# An antibody Fv against a halobacterial DUF433 protein

The starting design was an antibody Fv that sat mainly through its heavy chain on a DUF433 domain-containing protein from Halobacteria. All structures here are predictions, and the binding outcomes were computed from them, not measured.

Target sequence: MAEIVKTEGVLGGKARLDGRRIAVLDIAERVLDHGRTPEHVVDQLDITLAEVYAALAYYYEHIDEMNAARERRRERDEQLRRESKAPETIEQ

Starting Fv: VH: EVQLVESGAEVKKPGASVKVSCKASGYTFTTYHMHWVRQAPGQRLEWMGWILPGLGFTKYSQKFQDRVTITRDTSASTAYMELSSLRSEDTAIYYCARQDYASGSSSSGNRVDFIAYWGQGTLVTVSS VL: QSALTQPASVSGSPGQSITISCTGTSSDVGRLNYVSWFQQHPGKAPKLMLYDVSKRPSGVSSRFSGSKSGNTASLTISGLQAEDEADYYCSSYGTSYPGVFGGGTKLTVL

Computed backbone of the complex, before any changes:
């Protein structure tokens, strides 16, 4: 049975597949934002089709939570890009 | 055998709406993205959006997002594209197309996604 | 930015080889990720000829081959035949959205 759980100390408490370290948003972005078929995600992440659909159903039912998680991810990615920008490091 | 059969040609006046259907067969309708792509006479192919029919998730081209609605009826294995506020420049052939995935060319065994199967196209003519 | 640039037309004689180019940009939208090629005869739906740069789906002649270098993908048709006369489109599956099409290339067989 594919279930979505939140566990303190695992992925920062993010919604994830039970028994895996794969967040709902990791699956949802692949399917919804990057346009990968559910079958492709099954192959890519070595999960089941039932798990992909459980994550998508959770995403649909918890849109406000998911929008907040997307915003935090976007802010973190932008911060990492700023922190990695233009160090003049030459290693020969 | 994957088949996509679209509804018949339509003639509309400016300001009206059109709804084109695409009946799918030969595969599990709910698990593959269905795309809508149009082609005006003598013009390039233009992507409009997709639907993932299982839960009805959609994504739209920025150009069309204010006028296009893509829906489906899973019990009929049928996708729909509705375009509103029609103009003469909307005269085009409208295609549904199913996404597929397969092993790619690179080593590693990675899969790739691509548009594979096309409906026969639906001509929509917008004229006064 | 979603445009992929193709020549408007190319021509060749039966038996020759011809190449159609497809050039993307360095932007995320225009990068050539998972390039596909489609053939379209007048009045017909597009037909997939190649995906992932060079992979042929079942039933497509080995006369159709593909390659990519940098931001330019190429479709090569060897042993050109009259039935190859058609429009050809490249497509890219970008990281930010699924699918973008080139402007198309009309192939004329003399």
């Amino acid at each position: 049975m594919a279930e979505i759980v939140k566990t303190e100390g695992v992925l920062g408490g993010k919604a994830r597949l039970d028994g895996r370290r794969i967040a709902v948003l990791d699956i949802a972005e692949r399917v919804l934002d990057h346009g990968r078929t559910p079958e492709h995600v099954v192959d890519q992440l070595d999960i089941t089709l039932a798990e992909v659909y459980a994550a998508l159903a959770y995403y649909y039912e918890h849109i406000d939570e998911m929008n907040a998680a997307r915003e935090r991810r976007r802010e973190r990615d932008e911060q990492l890009r700023r922190e990695s920008k233009a160090p003049e490091t030459i290693e020969q | 055998e994957v088949q996509l059969v679209e509804s018949g040609a339509e003639v509309k006046k400016p300001g009206a709406s059109v709804k084109v259907s695409c009946k799918a067969s030969g595969y599990t309708f709910t698990t593959y993205h269905m795309h809508w792509v149009r082609q005006a006479p003598g013009q390039r192919l233009e992507w409009m959006g997709w639907i993932l029919p299982g839960l009805g998730f959609t994504k739209y081209s920025q150009k069309f997002q204010d006028r296009v609605t893509i829906t489906r009826d899973t019990s009929a294995s049928t996708a729909y594209m509705e375009l509103s506020s029609l103009r003469s420049e909307d005269t085009a052939i409208y295609y549904c197309a199913r996404q597929d995935y397969a092993s790619g060319s690179s080593s590693s065994g990675n899969r790739v996604d691509f548009i594979a199967y096309w409906g026969q196209g639906t001509l929509v003519t917008v004229s006064s | 930015q979603s445009a992929l640039t193709q020549p408007a037309s190319v021509s060749g004689s039966p038996g020759q080889s011809i190449t159609i180019s497809c050039t993307g940009t360095s932007s995320d939208v225009g990068r050539l990720n998972y390039v596909s090629w489609f053939q379209q005869h007048p009045g017909k739906a597009p037909k997939l000829m190649l995906y992932d740069v060079s992979k042929r789906p079942s039933g497509v002649s080995s006369r159709f081959s593909g390659s990519k270098s940098g931001n330019t993908a190429s479709l090569t048709i060897s042993g050109l035949q009259a039935e190859d006369e058609a429009d050809y489109y490249c497509s890219s599956y970008g990281t930010s959205y699924p699918g973008v099409f080139g402007g198309g290339t009309k192939l004329t067989v003399l």

Numbering runs sequentially along each chain. Binder residues are marked heavy or light, and all others belong to the target.

In CDR-H2, heavy Trp50, Leu52, Leu55 and Phe57 covered a largely hydrophobic surface formed by Leu32, Pro38, Leu56, Ala57, Tyr59 and Tyr60. CDR-H1 reached Tyr53 and the Val31 backbone. CDR-H3 followed the Gly35–Thr37 loop into the helix carrying Glu39, His40 and Asp43, while light Tyr93 met Gly35. Each variant was built on the baseline, meaning the best design up to that point, and compared with it.

## The central loop and its flanking helices

The heavy Y101W variant was predicted to bind more loosely than the baseline. Heavy Tyr101 had rested against Thr37, Glu39 and His40, and the tryptophan complex could not be modelled reliably. A larger ring lacking the hydroxyl may fit this polar surface poorly.

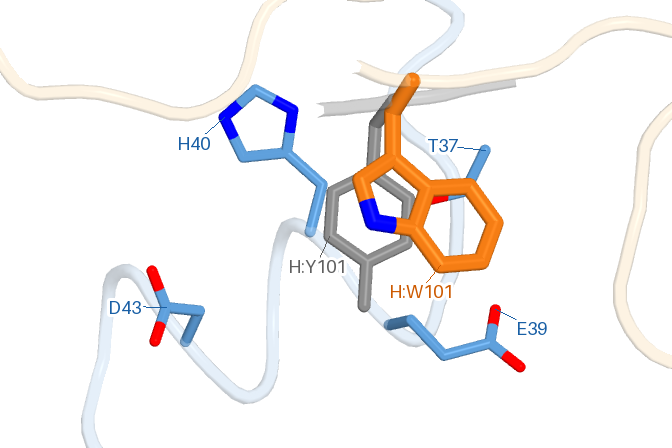
Heavy Y101W near target Thr37, Glu39, His40 and Asp43, with the old side chain gray, the new one orange and target residues blue. Dashes in these pictures mark polar contacts in a single prediction; the description keeps to bonds found in a majority of the models.

Next to the baseline, light Y93I was expected to bind about equally well. The tyrosine had touched Gly35 and hydrogen-bonded to its backbone, whereas isoleucine made no lasting contact. The bond from heavy Lys59 to the Asp33 backbone also disappeared, so these interactions appeared dispensable.

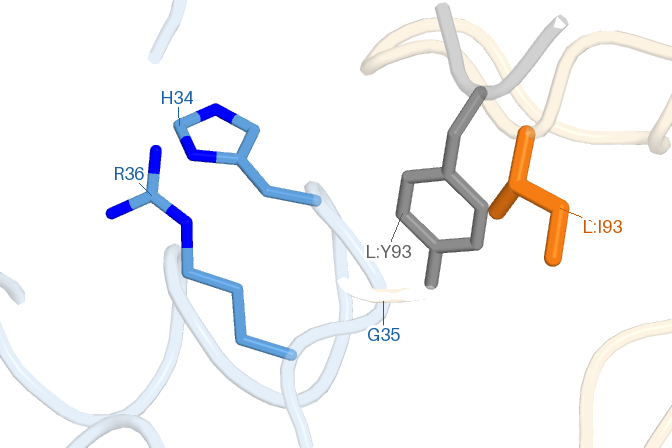
Light Y93I beside target His34, Gly35 and Arg36.

With heavy Y101G, the modelled binder held the target less firmly. Glycine removed the ring that had covered Thr37, Glu39 and His40, and the binding position became uncertain. Together with the tryptophan result, this suggested that tyrosine's size and chemistry suited the site.

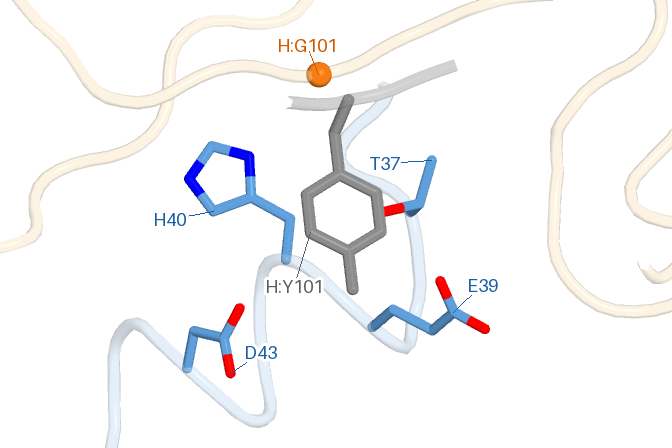
Heavy Y101G near target Thr37, Glu39, His40 and Asp43.

Installing heavy L52R and V112A gave a predicted inferior binder. Heavy Leu52 had lain against Pro38, while heavy Val112 only grazed His40. No dependable complex emerged. Burying a charge beside proline could be costly, but the two mutations were not separated.

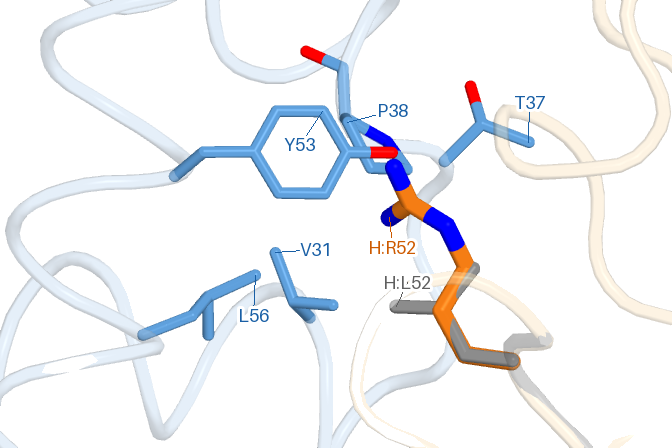
Heavy L52R laid onto the earlier design's pose, with target Val31, Thr37, Pro38, Tyr53 and Leu56.

The heavy T31I variant was computed to bind more tightly than the baseline. Threonine had contacted Tyr53, and isoleucine kept that contact while also reaching Glu39. Its larger nonpolar side chain probably covered the area beside the aromatic ring better. This variant became the baseline.

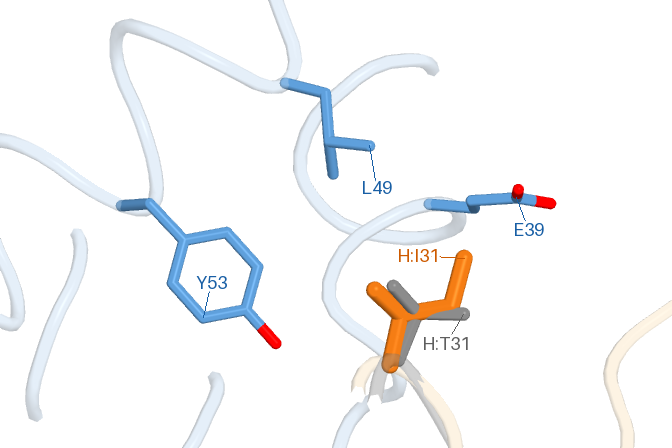
Heavy T31I among target Glu39, Leu49 and Tyr53.

Heavy Y101D with D113P was predicted to be far looser than that baseline. Heavy Tyr101 had by then added a hydrogen bond to Glu39, and heavy Asp113 had touched Arg36 and bonded to Thr37 and His40. The variant could not be placed with confidence. Aspartate near Glu39 might be repelled, while proline would remove the bonding carboxylate and constrain the loop, so either could have contributed.

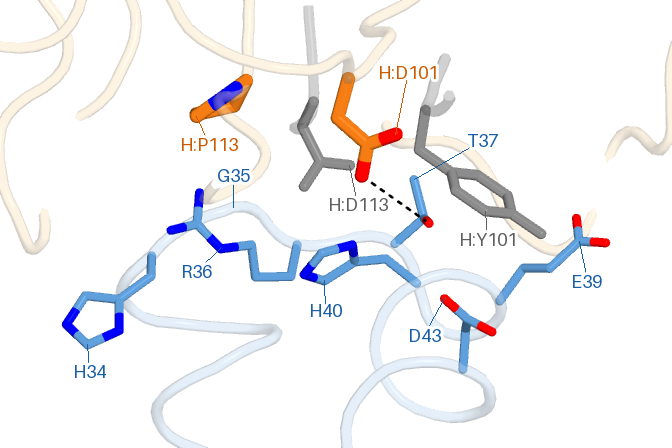
Heavy D113P and Y101D along the target from His34 to His40, with Asp43.

## CDR-H2 and the hydrophobic face

Against the baseline, heavy L52G with L55I was expected to bind much worse. The leucines had covered Pro38 and the Leu56–Ala57 pair, respectively, and the new complex was too uncertain to interpret. Glycine could leave a cavity, and isoleucine's branch near the backbone could fit awkwardly.

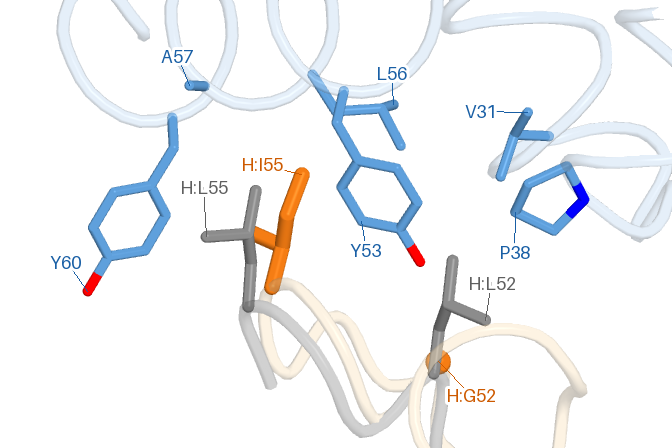
Heavy L55I and L52G laid onto the earlier design's pose, near target Pro38, Tyr53, Leu56 and Ala57.

With heavy L55F and S103R, the modelled binder held the target far more firmly. Heavy Phe55 kept Leu56 and Ala57 and extended to Tyr53 and Tyr60. Heavy Ser103 had made no persistent contact, but arginine formed a salt bridge with Asp43, and heavy Arg111 newly touched Gln44. Both broader aromatic coverage and charge pairing plausibly helped, though their shares were unknown. Both mutations entered the baseline.

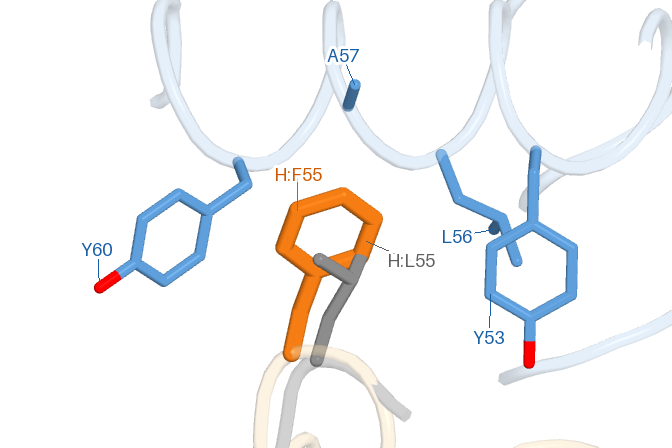
Heavy L55F with target Tyr53, Leu56, Ala57 and Tyr60.

Introducing heavy F55G produced a predicted weaker binder. Glycine gave up the ring's contacts with Tyr53, Leu56, Ala57 and Tyr60. This supported a role for the phenylalanine, without measuring its advantage over the original leucine.

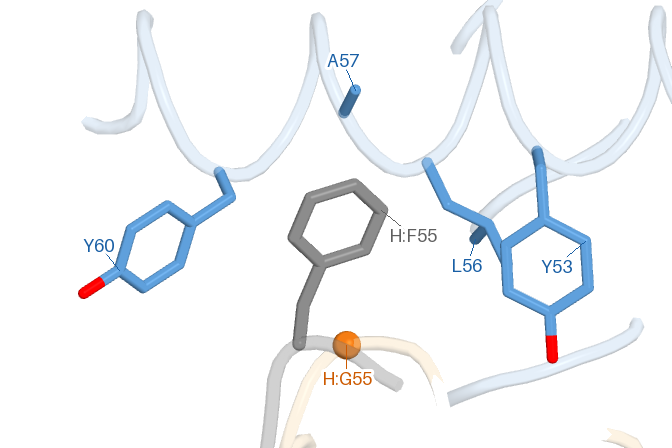
Heavy F55G facing target Tyr53, Leu56, Ala57 and Tyr60.

The variant combining heavy F57V and light S96N was computed to bind much less tightly. Heavy Phe57 had spanned Leu32, Leu56, Tyr59 and Tyr60, while light Ser96 only brushed Asp33. No reliable arrangement was found. Valine was probably too short to span that surface, although an effect of the asparagine could not be excluded.

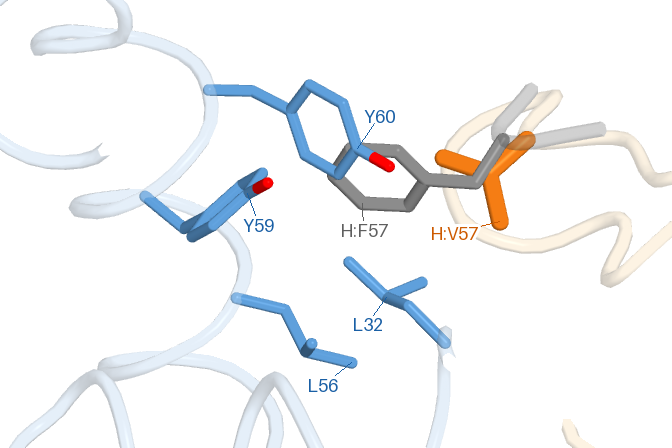
Heavy F57V with target Leu32, Leu56, Tyr59 and Tyr60.

## The interface edges and the Tyr53 surface

Heavy D100L with light S26R was predicted to be far looser than the baseline. Heavy Asp100 had only skimmed Thr37, light Ser26 had no regular partner, and the variant's placement was unresolved. The contacts did not explain the loss, though a change in loop shape was possible.

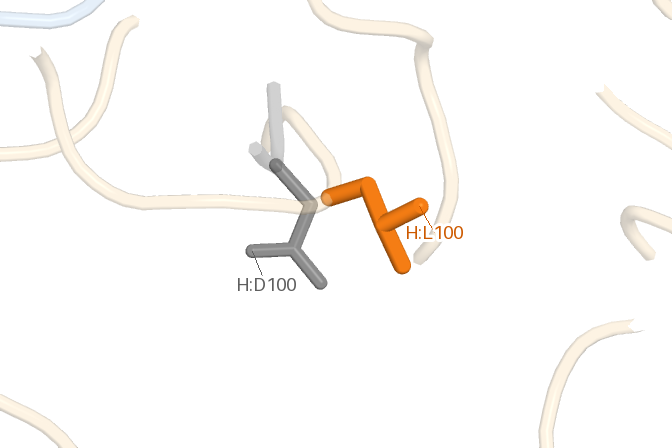
Heavy D100L laid onto the earlier design's pose, with no target residue close enough to draw.

Compared with the baseline, light Y97F was expected to bind better. The tyrosine had made no sustained contact, but light Phe97 formed a backbone-to-backbone hydrogen bond with His34. Light Thr95 also met His34, and light Ser96 bonded to the Asp33 backbone. Removing the hydroxyl may have let CDR-L3 settle closer.

The gain came even though heavy Asp100 approached the like-charged Glu39, heavy His33 lost contact with Gly35, and heavy Arg111 lay less closely against Asp43. This variant became the baseline.

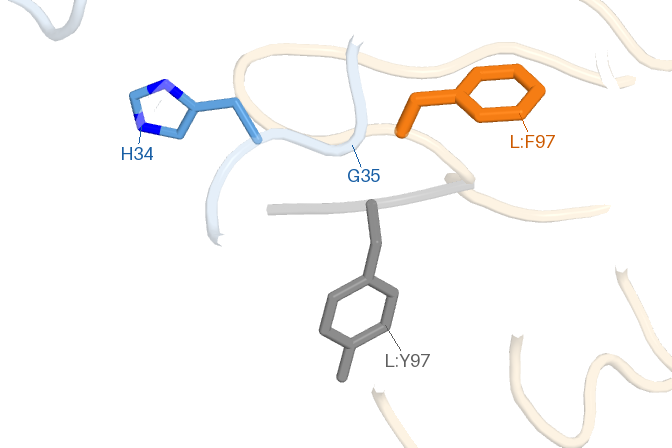
Light Y97F beside target His34 and Gly35.

With heavy F55V, the modelled hold on the target was much weaker. Valine retained Tyr53 and Leu56 but lost Ala57 and Tyr60, and easing the close approach of heavy Asp100 to Glu39 did not compensate. The site again seemed to favor a broad side chain. The contacts did not explain why the drop exceeded that for glycine, which had been tested on an earlier baseline.

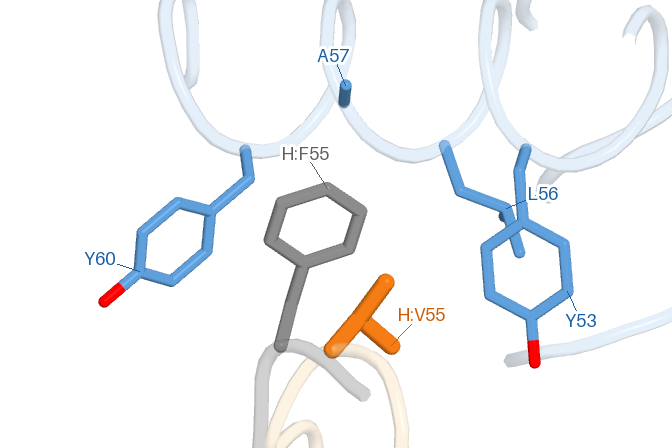
Heavy F55V facing target Tyr53, Leu56, Ala57 and Tyr60.

Installing heavy I31Y and light T95N gave a binder predicted to be roughly equivalent. Heavy Ile31 by then lay against Leu49 and Tyr53, as did its replacement. Light Asn95 only grazed His34 and Arg36, where threonine had sat against His34. Light Ser96 switched its hydrogen bond from Asp33 to His34, and heavy Phe55 lost Tyr53. The mutations may have been individually neutral or may have offset each other.

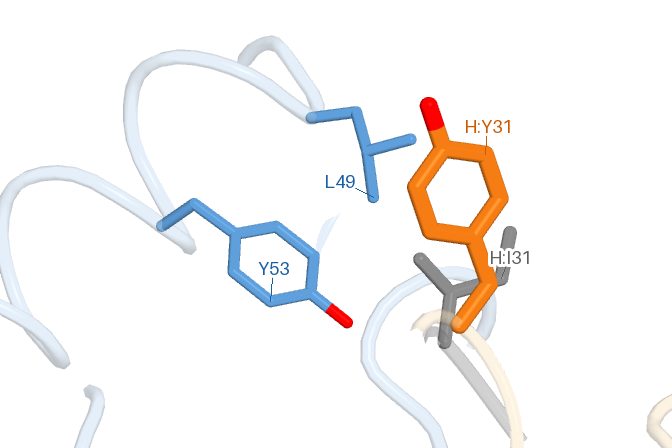
Heavy I31Y with target Leu49 and Tyr53.

## Polar contacts from Val31 to Glu39

The heavy Q99R variant was computed to bind far less tightly than the baseline. Glutamine had bonded to the Gly35 backbone and rested on Thr37, and the arginine complex was not modelled convincingly. A longer, positive side chain may have crowded the loop or been repelled by Arg36.

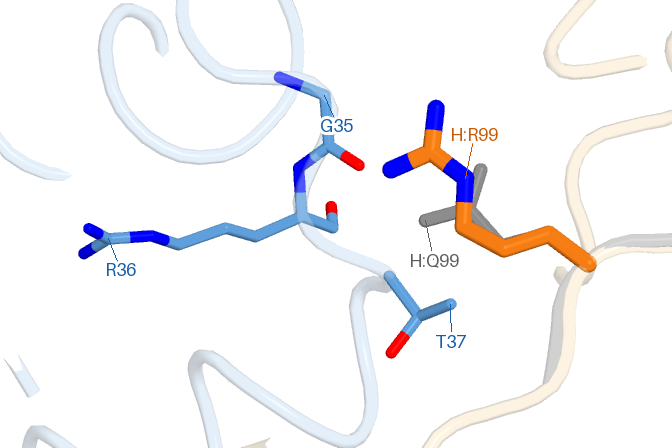
Heavy Q99R laid onto the earlier design's pose, with target Gly35, Arg36 and Thr37.

Heavy H33Y was predicted to be much looser than the baseline. Tyrosine kept histidine's bond to the Val31 backbone, added one to the Arg36 backbone, and pressed against Val31, Gly35, Arg36 and Thr37. However, heavy Thr30 lost its backbone bond to Tyr53 and heavy Tyr101 lost Asp43, while heavy Asp100 drew away from Glu39. The larger ring may have gained local contacts by displacing the surrounding loops.

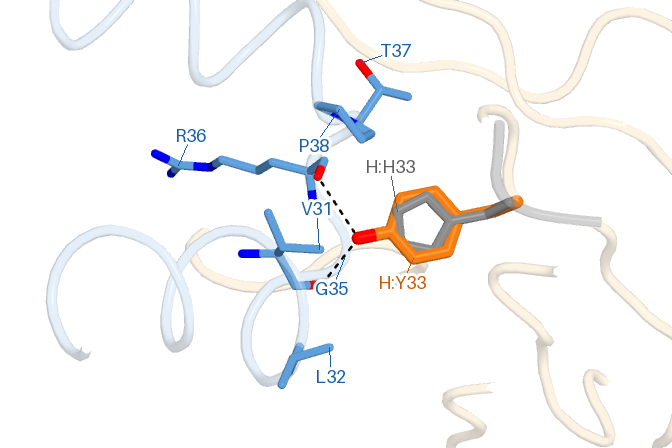
Heavy H33Y among target Val31, Leu32, Gly35, Arg36, Thr37 and Pro38.

Next to the baseline, heavy Y32F was expected to bind about as well. Tyrosine had hydrogen-bonded to Glu39, which phenylalanine only brushed. That bond apparently added little, perhaps because water could replace it, and the baseline was kept.

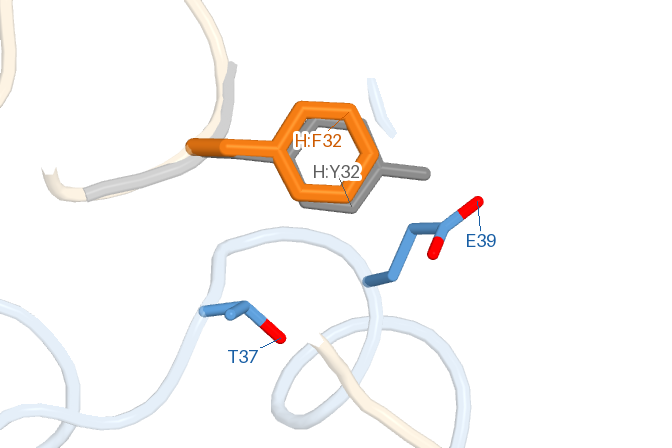
Heavy Y32F near target Thr37 and Glu39.

## The final interface

The best design carried heavy T31I, L55F and S103R with light Y97F. It was predicted to bind far better than the start, with a confidently modelled interface.

Final Fv: VH: EVQLVESGAEVKKPGASVKVSCKASGYTFTIYHMHWVRQAPGQRLEWMGWILPGFGFTKYSQKFQDRVTITRDTSASTAYMELSSLRSEDTAIYYCARQDYARGSSSSGNRVDFIAYWGQGTLVTVSS VL: QSALTQPASVSGSPGQSITISCTGTSSDVGRLNYVSWFQQHPGKAPKLMLYDVSKRPSGVSSRFSGSKSGNTASLTISGLQAEDEADYYCSSYGTSFPGVFGGGTKLTVL

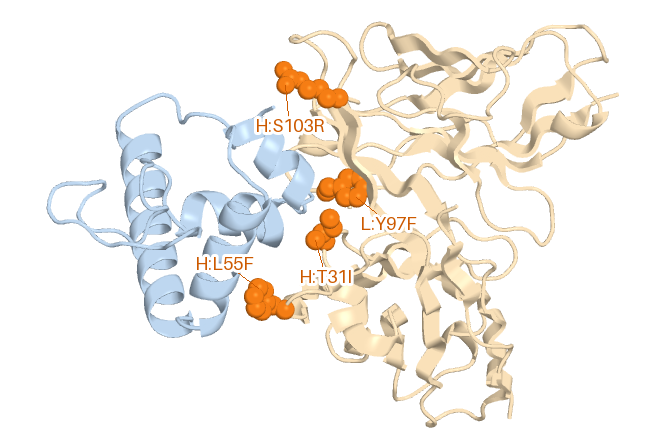
The whole final complex, with the target pale blue, the binder pale orange and side chains that differ from the start as orange spheres.

The predictions favored broad nonpolar coverage of the helix running from Leu49 to Tyr60: isoleucine at heavy 31, possibly also tyrosine, and phenylalanine at heavy 55. Heavy Phe57 and Leu52 continued that coverage toward Leu32 and Pro38, though they were changed only in paired mutations.

The central loop and adjoining helix favored closely fitted polar groups: heavy His33, Gln99 and Tyr101, and probably Asp113. Asp43 was met by heavy Arg103 and Arg111, while light Phe97 favored a CDR-L3 backbone approach to Asp33 and His34. Light 93 and heavy 32 each tolerated a substitution.

The predictions argued against shrinking heavy 55, enlarging heavy 33 or 99, and replacing heavy Tyr101 with either a larger ring or no side chain. Additional contacts were favored only where the rest of the interface could accommodate them.